# Reading a nanobody interface on an Aestuariispira esterase

The surface this nanobody covers on its target, a lysophospholipase L1-like esterase from Aestuariispira, spans several helices, short stretches of strand and the loops between them. It mixes hydrophobic side chains, charged groups and exposed backbone, and the binder meets it mainly through CDR2 and CDR3.

Target sequence: MAVTHICFLGASTTEGQGDETGLGWPGRLMDLTYPATEGGRPAAYNLGVRGQTTRMQAKRWEAECLERLPDYGKCALVASFGLNDVARVDGGPPRVPMRRTLETVRAVMEKAGSLGEVLWLGPAPVDESVMPIVSEAGYEFLFTHEAIGELNQNYIRLAAELDIPYLDLFTPLLGDAGYLAALKANDGLHPTGDGYQIVAERVAVWDAWRCLTG

Starting nanobody: QVQLVESGGGLVQAGGSLRLSCAVSGRTSSSIAVGWFRQAPGKEREFVATIRMLFGSKLYADSVKGRFTISRDTAKNMVFLQMNSLKIEDTALYYCAVKVESRRAYLDREDVYDYWGQGTQVTVSS

Predicted starting complex, target first:
Amino acid sequence: MAVTHICFLGASTTEGQGDETGLGWPGRLMDLTYPATEGGRPAAYNLGVRGQTTRMQAKRWEAECLERLPDYGKCALVASFGLNDVARVDGGPPRVPMRRTLETVRAVMEKAGSLGEVLWLGPAPVDESVMPIVSEAGYEFLFTHEAIGELNQNYIRLAAELDIPYLDLFTPLLGDAGYLAALKANDGLHPTGDGYQIVAERVAVWDAWRCLTG
Amino acid sequence: QVQLVESGGGLVQAGGSLRLSCAVSGRTSSSIAVGWFRQAPGKEREFVATIRMLFGSKLYADSVKGRFTISRDTAKNMVFLQMNSLKIEDTALYYCAVKVESRRAYLDREDVYDYWGQGTQVTVSS
């Protein structure tokens, strides 16, 4: 049975902040996977909300998905979250301690798995040379590769425990000159469209995505 | 038409272990998930564990987390429930069930499963 409805869960990098086309990696992924000339394209819903921690996403994901995923058809959820959790605001502690991030993500992913097929994308790197960045509200946000890497390693372990396919974006994108250039062309946290295209291309060839969409 | 047959039930002392098997036959290629449910005397049937067949993702009831492990052998069309550290309250008739319809569903609800086995008795003694 082919997938019919997909919800993409996350924050600003799922929403596509910085993409000149407005597509983000979810829209670009759908275009790569389902060219307009071939038909069969599932309904795809970008549910990214800028600035949100996992705890904020935990409050909305289920209701939003239930409105979009019908009682019929094969449904999937593609989640990418937690980058905002590790940010330090105005020199303070992380917005969400690692233990609480993992508790929240476990609960969300277990419940999502009871609702549909779940795919999980890890966090992308940042441009550390421009940190901290200033949010729209005027707060200073510090992202470090040490913190993002710790999150990625904890997510790898948790995904294996839950038997949820996980794509490590952090490790390969650290060495991807095109992705790093796309970060520098914007604010160091959100890439331009070129960076979102690189993410979409990595997801498109991922065996779990191909199994889901095949 | 899908048929399910449970096996591996029996009498076991508290703290012991038991492994249940569920053999799934018939038109099995459309299986979305296989779950275990249990019913103790005088109680409603309750969710125990379920596994999605595509990627193997799992869900457990809170009362069995850390003690029970669900697994699958797709080549043999078998699903297993490894039950460790058994307690007297785990005494129940254990059913396996398969979901074959693609519709959106919470897999811890019994009403979303399409075919059911006859059950296998697990009795935990002190």

Every structure and binding outcome here is computed rather than measured. Numbering runs sequentially along each chain and follows no antibody scheme. Each step makes substitutions in the best binder so far, called the parent sequence.

## Step 1: L54R

With L54R applied, binding to the target is expected to weaken. The CDR2 leucine rests against target E117, whereas the arginine lies against target C211 and brings its positive charge near target K74. Binder R104 also gains a backbone hydrogen bond with target G73. These mixed changes leave the cause unclear, and the substitution is dropped.

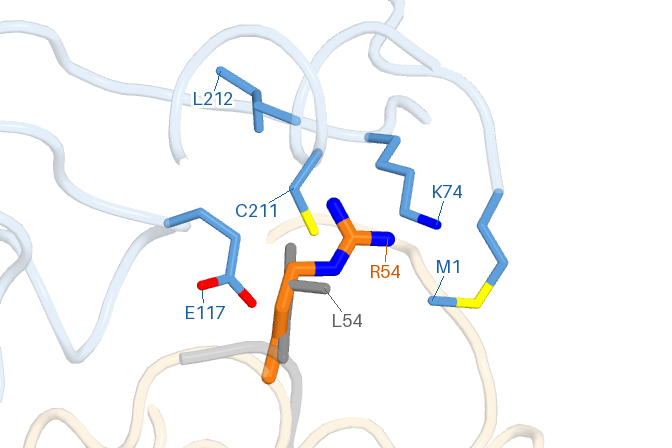
L54R near target M1, K74, E117, C211 and L212, with the old side chain gray, the new one orange and target residues blue. Only one of the repeated predictions is pictured each time, with dashes for its possible hydrogen bonds; the text counts only contacts that most of the models share.

## Step 2: L59I and Y106Q

L59I with Y106Q is predicted to make a worse binder. In CDR3, Y106 hydrogen-bonds to target E62 and lies against target L66, K111, S114 and L115; glutamine keeps only the L66 contact. In CDR2, isoleucine at 59 trades target E110 for G113. Other contacts disappear too, including the backbone bond between binder S57 and target D163.

Losing the aromatic ring looks like the greater cost, though this pair cannot separate the two effects. Neither substitution is kept.

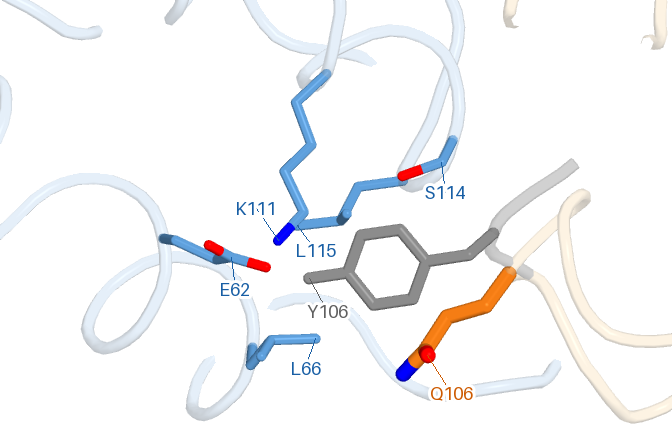
Y106Q among target E62, L66, K111, S114 and L115.

## Step 3: L54G

Carrying L54G, the binder has a far weaker predicted interaction than the parent sequence. No reliable placement on the target emerges, so there are no new contacts to inspect. Glycine removes the side chain that meets target E117 and adds backbone freedom, which may loosen CDR2. Leucine stays.

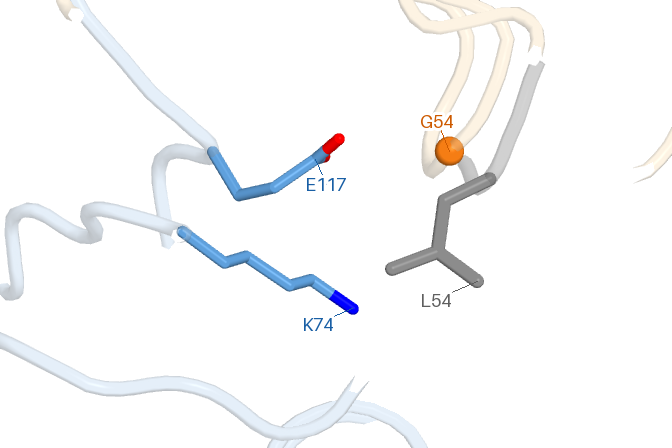
L54G beside target K74 and E117.

## Step 4: L107Q

When L107Q goes in, the modelled binding weakens. This CDR3 leucine touches target S114 and shares a backbone hydrogen bond with it. Glutamine still touches S114 but loses the bond. Binder S57 also loses its bond to target D163, while binder S102 gains one to target G73.

A side chain can affect a backbone bond by changing how its loop sits, which is a plausible reading here. The parent sequence stands.

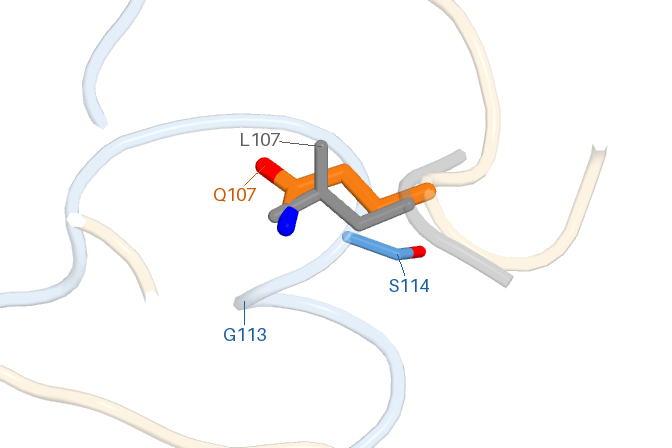
L107Q next to target G113 and S114.

## Step 5: L59I

L59I alone is predicted to be roughly neutral. As in step 2, isoleucine keeps contact with target S114 and exchanges target E110 for G113, so either branched hydrophobic shape seems acceptable. This points to Y106Q as the likely source of the earlier loss. With nothing gained, L59 is retained.

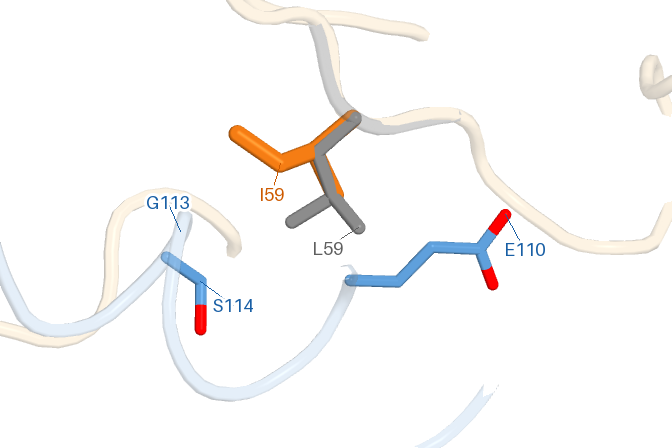
L59I against target E110, G113 and S114.

## Step 6: R52Y and Y106W

With R52Y and Y106W, the computed interaction is far weaker than that of the parent sequence. The model cannot place this variant with confidence.

In CDR2, R52 forms a salt bridge with target E117 and hydrogen bonds to the backbone of target G113 and G116. Tyrosine has neither the charge nor the multiple donors for that job. At binder position 106, tryptophan adds bulk and lacks tyrosine's hydroxyl. Either change could be responsible, and both are discarded.

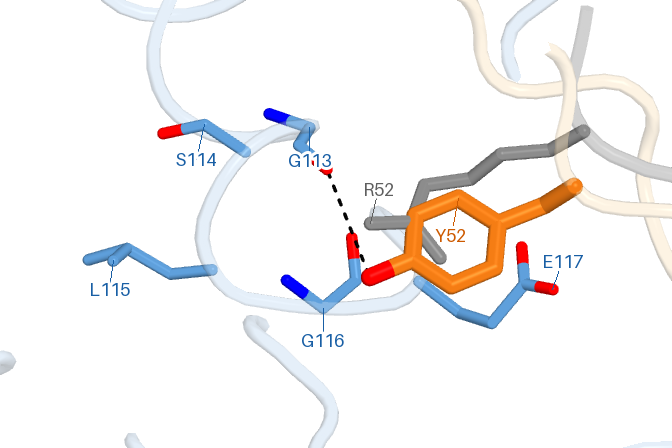
R52Y beside the target segment from G113 to E117.

## Step 7: L54P and Y106A

Applying L54P and Y106A is expected to weaken binding sharply. The bound arrangement becomes uncertain, leaving only the old contacts to reason from. Proline constrains the CDR2 backbone where leucine meets target E117, and alanine is too short to reach across target E62, L66 and L115 as tyrosine does. Their separate costs are unknown, and neither carries forward.

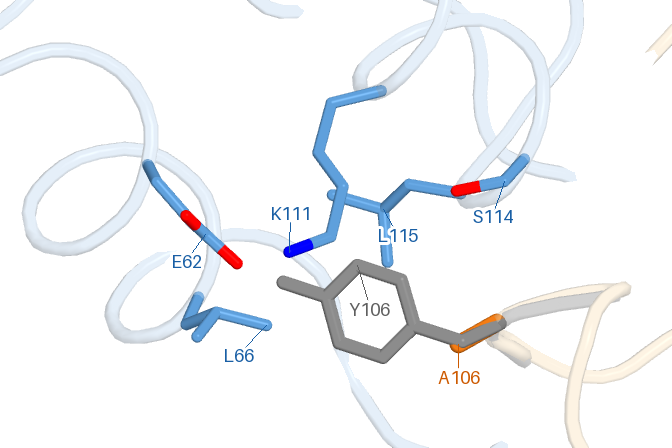
Y106A near target E62, L66, K111, S114 and L115, with the variant overlaid on the parent's pose.

## Step 8: L54Q and G56Y

The prediction for L54Q with G56Y is a much worse binder. It yields no dependable complex. Glutamine makes position 54 polar, while tyrosine puts a large ring where CDR2 glycine only grazes target D163. Crowding or a distorted loop is possible, but neither can be confirmed. The parent sequence is unchanged.

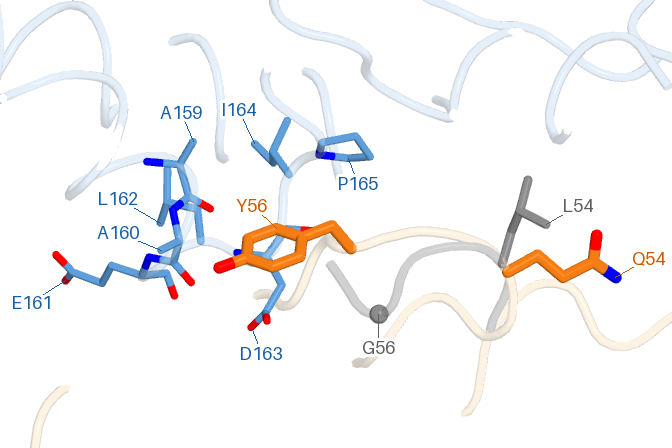
L54Q and G56Y overlaid on the parent's pose, beside target A159 through P165.

## Step 9: Y106F

Carrying Y106F, the nanobody is predicted to bind far more weakly than the parent sequence. Only a hydroxyl is removed, yet the model no longer settles on a binding position. Phenylalanine keeps the ring but cannot hydrogen-bond to target E62, which suggests that the polar tip matters beside this acidic residue. Tyrosine stays.

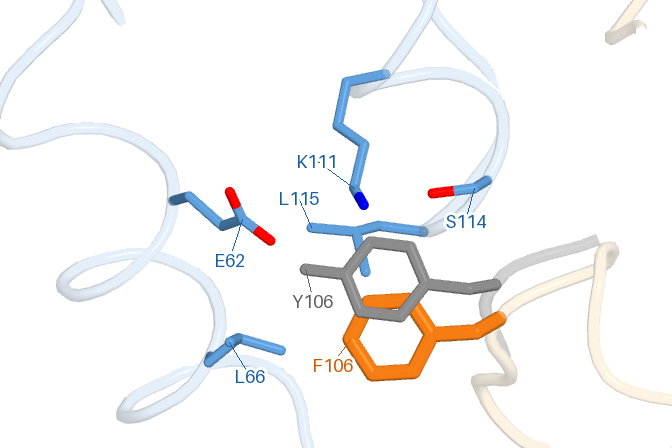
Y106F with target E62, L66, K111, S114 and L115.

## Step 10: F55H and G56N

When F55H and G56N are applied, predicted binding weakens. Binder F55 occupies a hydrophobic patch made of target L119, P165, A208 and C211. Histidine adds a hydrogen bond to the A208 backbone but loses L119 and C211. Asparagine at 56, like glycine, only brushes target D163, and neighboring binder S57 loses its backbone bond to that residue.

The patch probably suits a larger, less polar ring, although G56N may share the blame. Both are dropped.

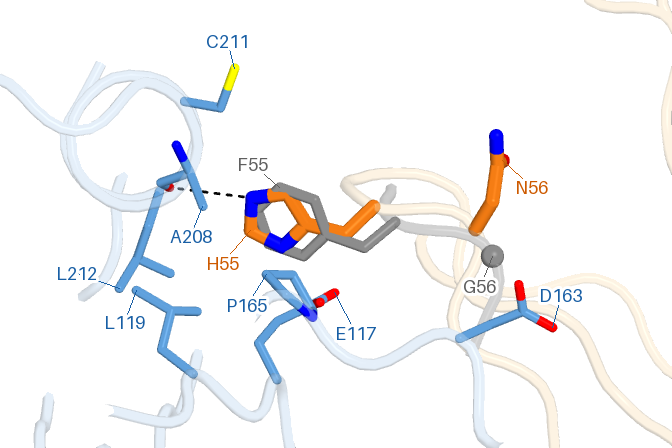
F55H and G56N near target L119, D163, P165, A208 and C211.

## Step 11: Y106I

Y106I comes out as a much worse binder in the prediction. No trustworthy pose is found. Isoleucine offers neither a flat ring nor a hydrogen-bond partner for target E62. Together with Y106F and the milder loss in the glutamine variant, this suggests that a purely hydrophobic side chain suits the site poorly. Y106 is retained.

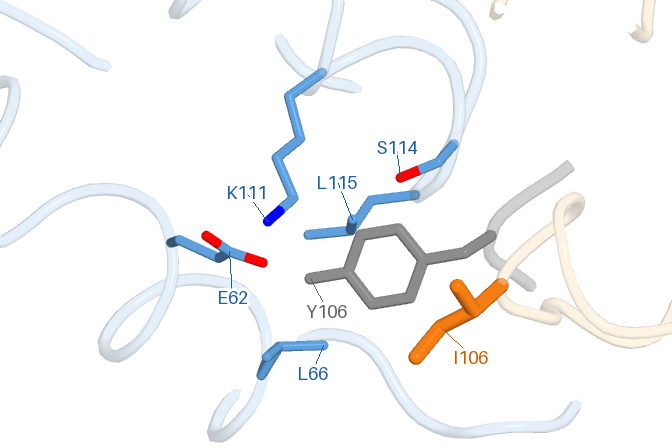
Y106I surrounded by target E62, L66, K111, S114 and L115.

## Step 12: V112T

Carrying V112T, the binder forms a stronger predicted interaction than the parent sequence. Neither valine nor threonine at this CDR3 position makes consistent contact with the target, but binder R104 gains a backbone hydrogen bond with target G73.

Threonine resembles valine in shape and carries a hydroxyl, so it may act indirectly on the loop. The same G73 bond appears in step 1, however, so it is an incomplete explanation. V112T joins the parent sequence.

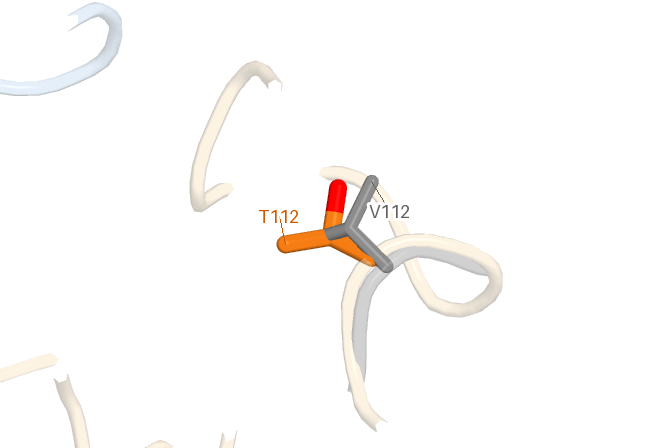
V112T, with no target residue close enough to draw.

## Step 13: S57F and S102G

With S57F and S102G applied, binding is expected to strengthen greatly. In the current parent, CDR2 S57 only skims target L162, D163 and I164. Phenylalanine lies against target E110, G113 and I164, and makes the backbone bond with D163 seen in the starting design.

In CDR3, glycine at 102 gives up serine's packing against target M1 and K74. Binder R52 and L107 each gain a hydrogen bond to target S114, while the bond from binder R104 to target G73 goes. The ring may fill unused space and the glycine may let CDR3 settle, but neither is tested alone. Both carry forward.

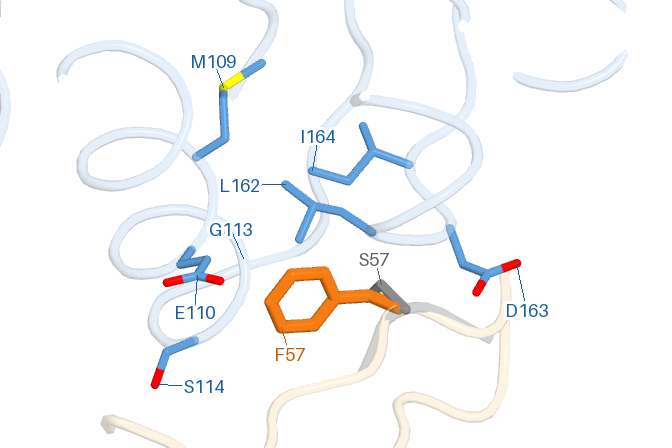
S57F among target E110, G113, S114, D163 and I164.

## Step 14: L54R

On this parent sequence, L54R is predicted to make a better binder. Leucine here touches target E117, C211 and L212. Arginine keeps the first two and adds a hydrogen bond to the backbone of target M1, while binder E101 gains a salt bridge with target K74.

The same substitution is unfavorable in step 1. The intervening changes may have shifted the loops enough for arginine to find a partner. It enters the parent sequence.

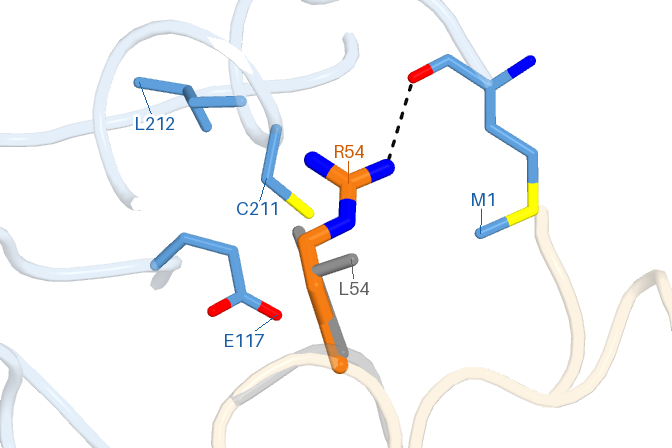
L54R with target M1, E117, C211 and L212.

## Step 15: R54K

Carrying R54K, the binder has a computed interaction that about matches that of the parent sequence. Lysine still lies against target E117 and C211, but loses the bond to target M1 and sits near the like charge of target K74.

A long, positive side chain thus seems to matter more than that particular bond, and closeness to K74 cannot by itself explain step 1. Arginine stays.

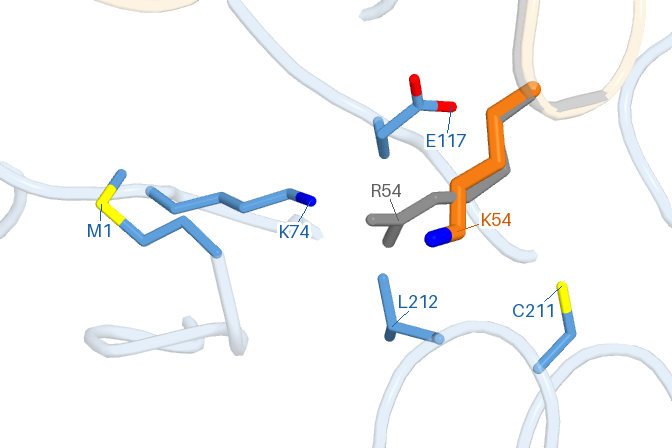
R54K near target M1, K74, E117, C211 and L212.

## The resulting design

The best design comes from step 14 and carries L54R, S57F, S102G and V112T. Its predicted binding is far better than that of the starting nanobody, and its interface is modelled with confidence.

Final sequence: QVQLVESGGGLVQAGGSLRLSCAVSGRTSSSIAVGWFRQAPGKEREFVATIRMRFGFKLYADSVKGRFTISRDTAKNMVFLQMNSLKIEDTALYYCAVKVEGRRAYLDREDTYDYWGQGTQVTVSS

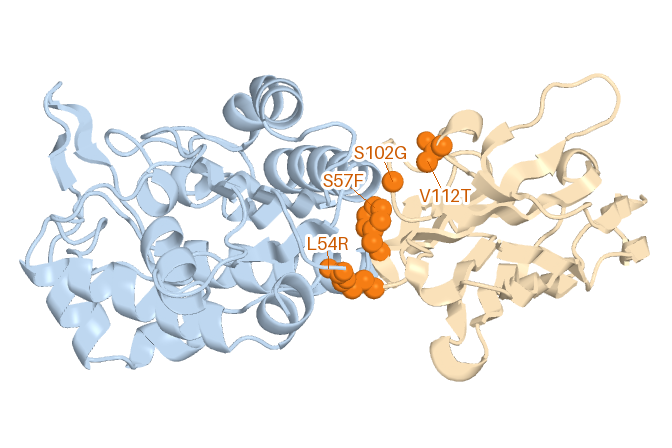
The whole final complex, with the target pale blue, the binder pale orange and side chains that differ from the start as orange spheres.

## What this target wants from a binder

In CDR2, the predictions favor arginine at 52 to engage target E117 and nearby backbone, and phenylalanine at 55 for the hydrophobic patch around target L119 and P165. They also favor phenylalanine at 57, against target I164, together with glycine at 102 in CDR3. All of these preferences rest on contacts and paired substitutions. Binder position 59 accepts leucine or isoleucine, while 54 favors arginine or lysine in the improved background, although leucine beats arginine in the original one.

In CDR3, the clearest preference is tyrosine at 106, with its ring against the target helices and its hydroxyl toward target E62. Leucine at 107 preserves backbone bonding to target S114, and threonine at 112 helps without steady contact. Binder K58, K65, E101 and R104 form salt bridges with target D163, E110, K74 and D71 respectively, though no step substitutes them.

The predictions argue against replacing Y106, putting glycine at 54 or placing glutamine at 107, and more tentatively against a polar ring at 55 or a side chain at 56. They also favor revisiting a rejected substitution once its surroundings have changed.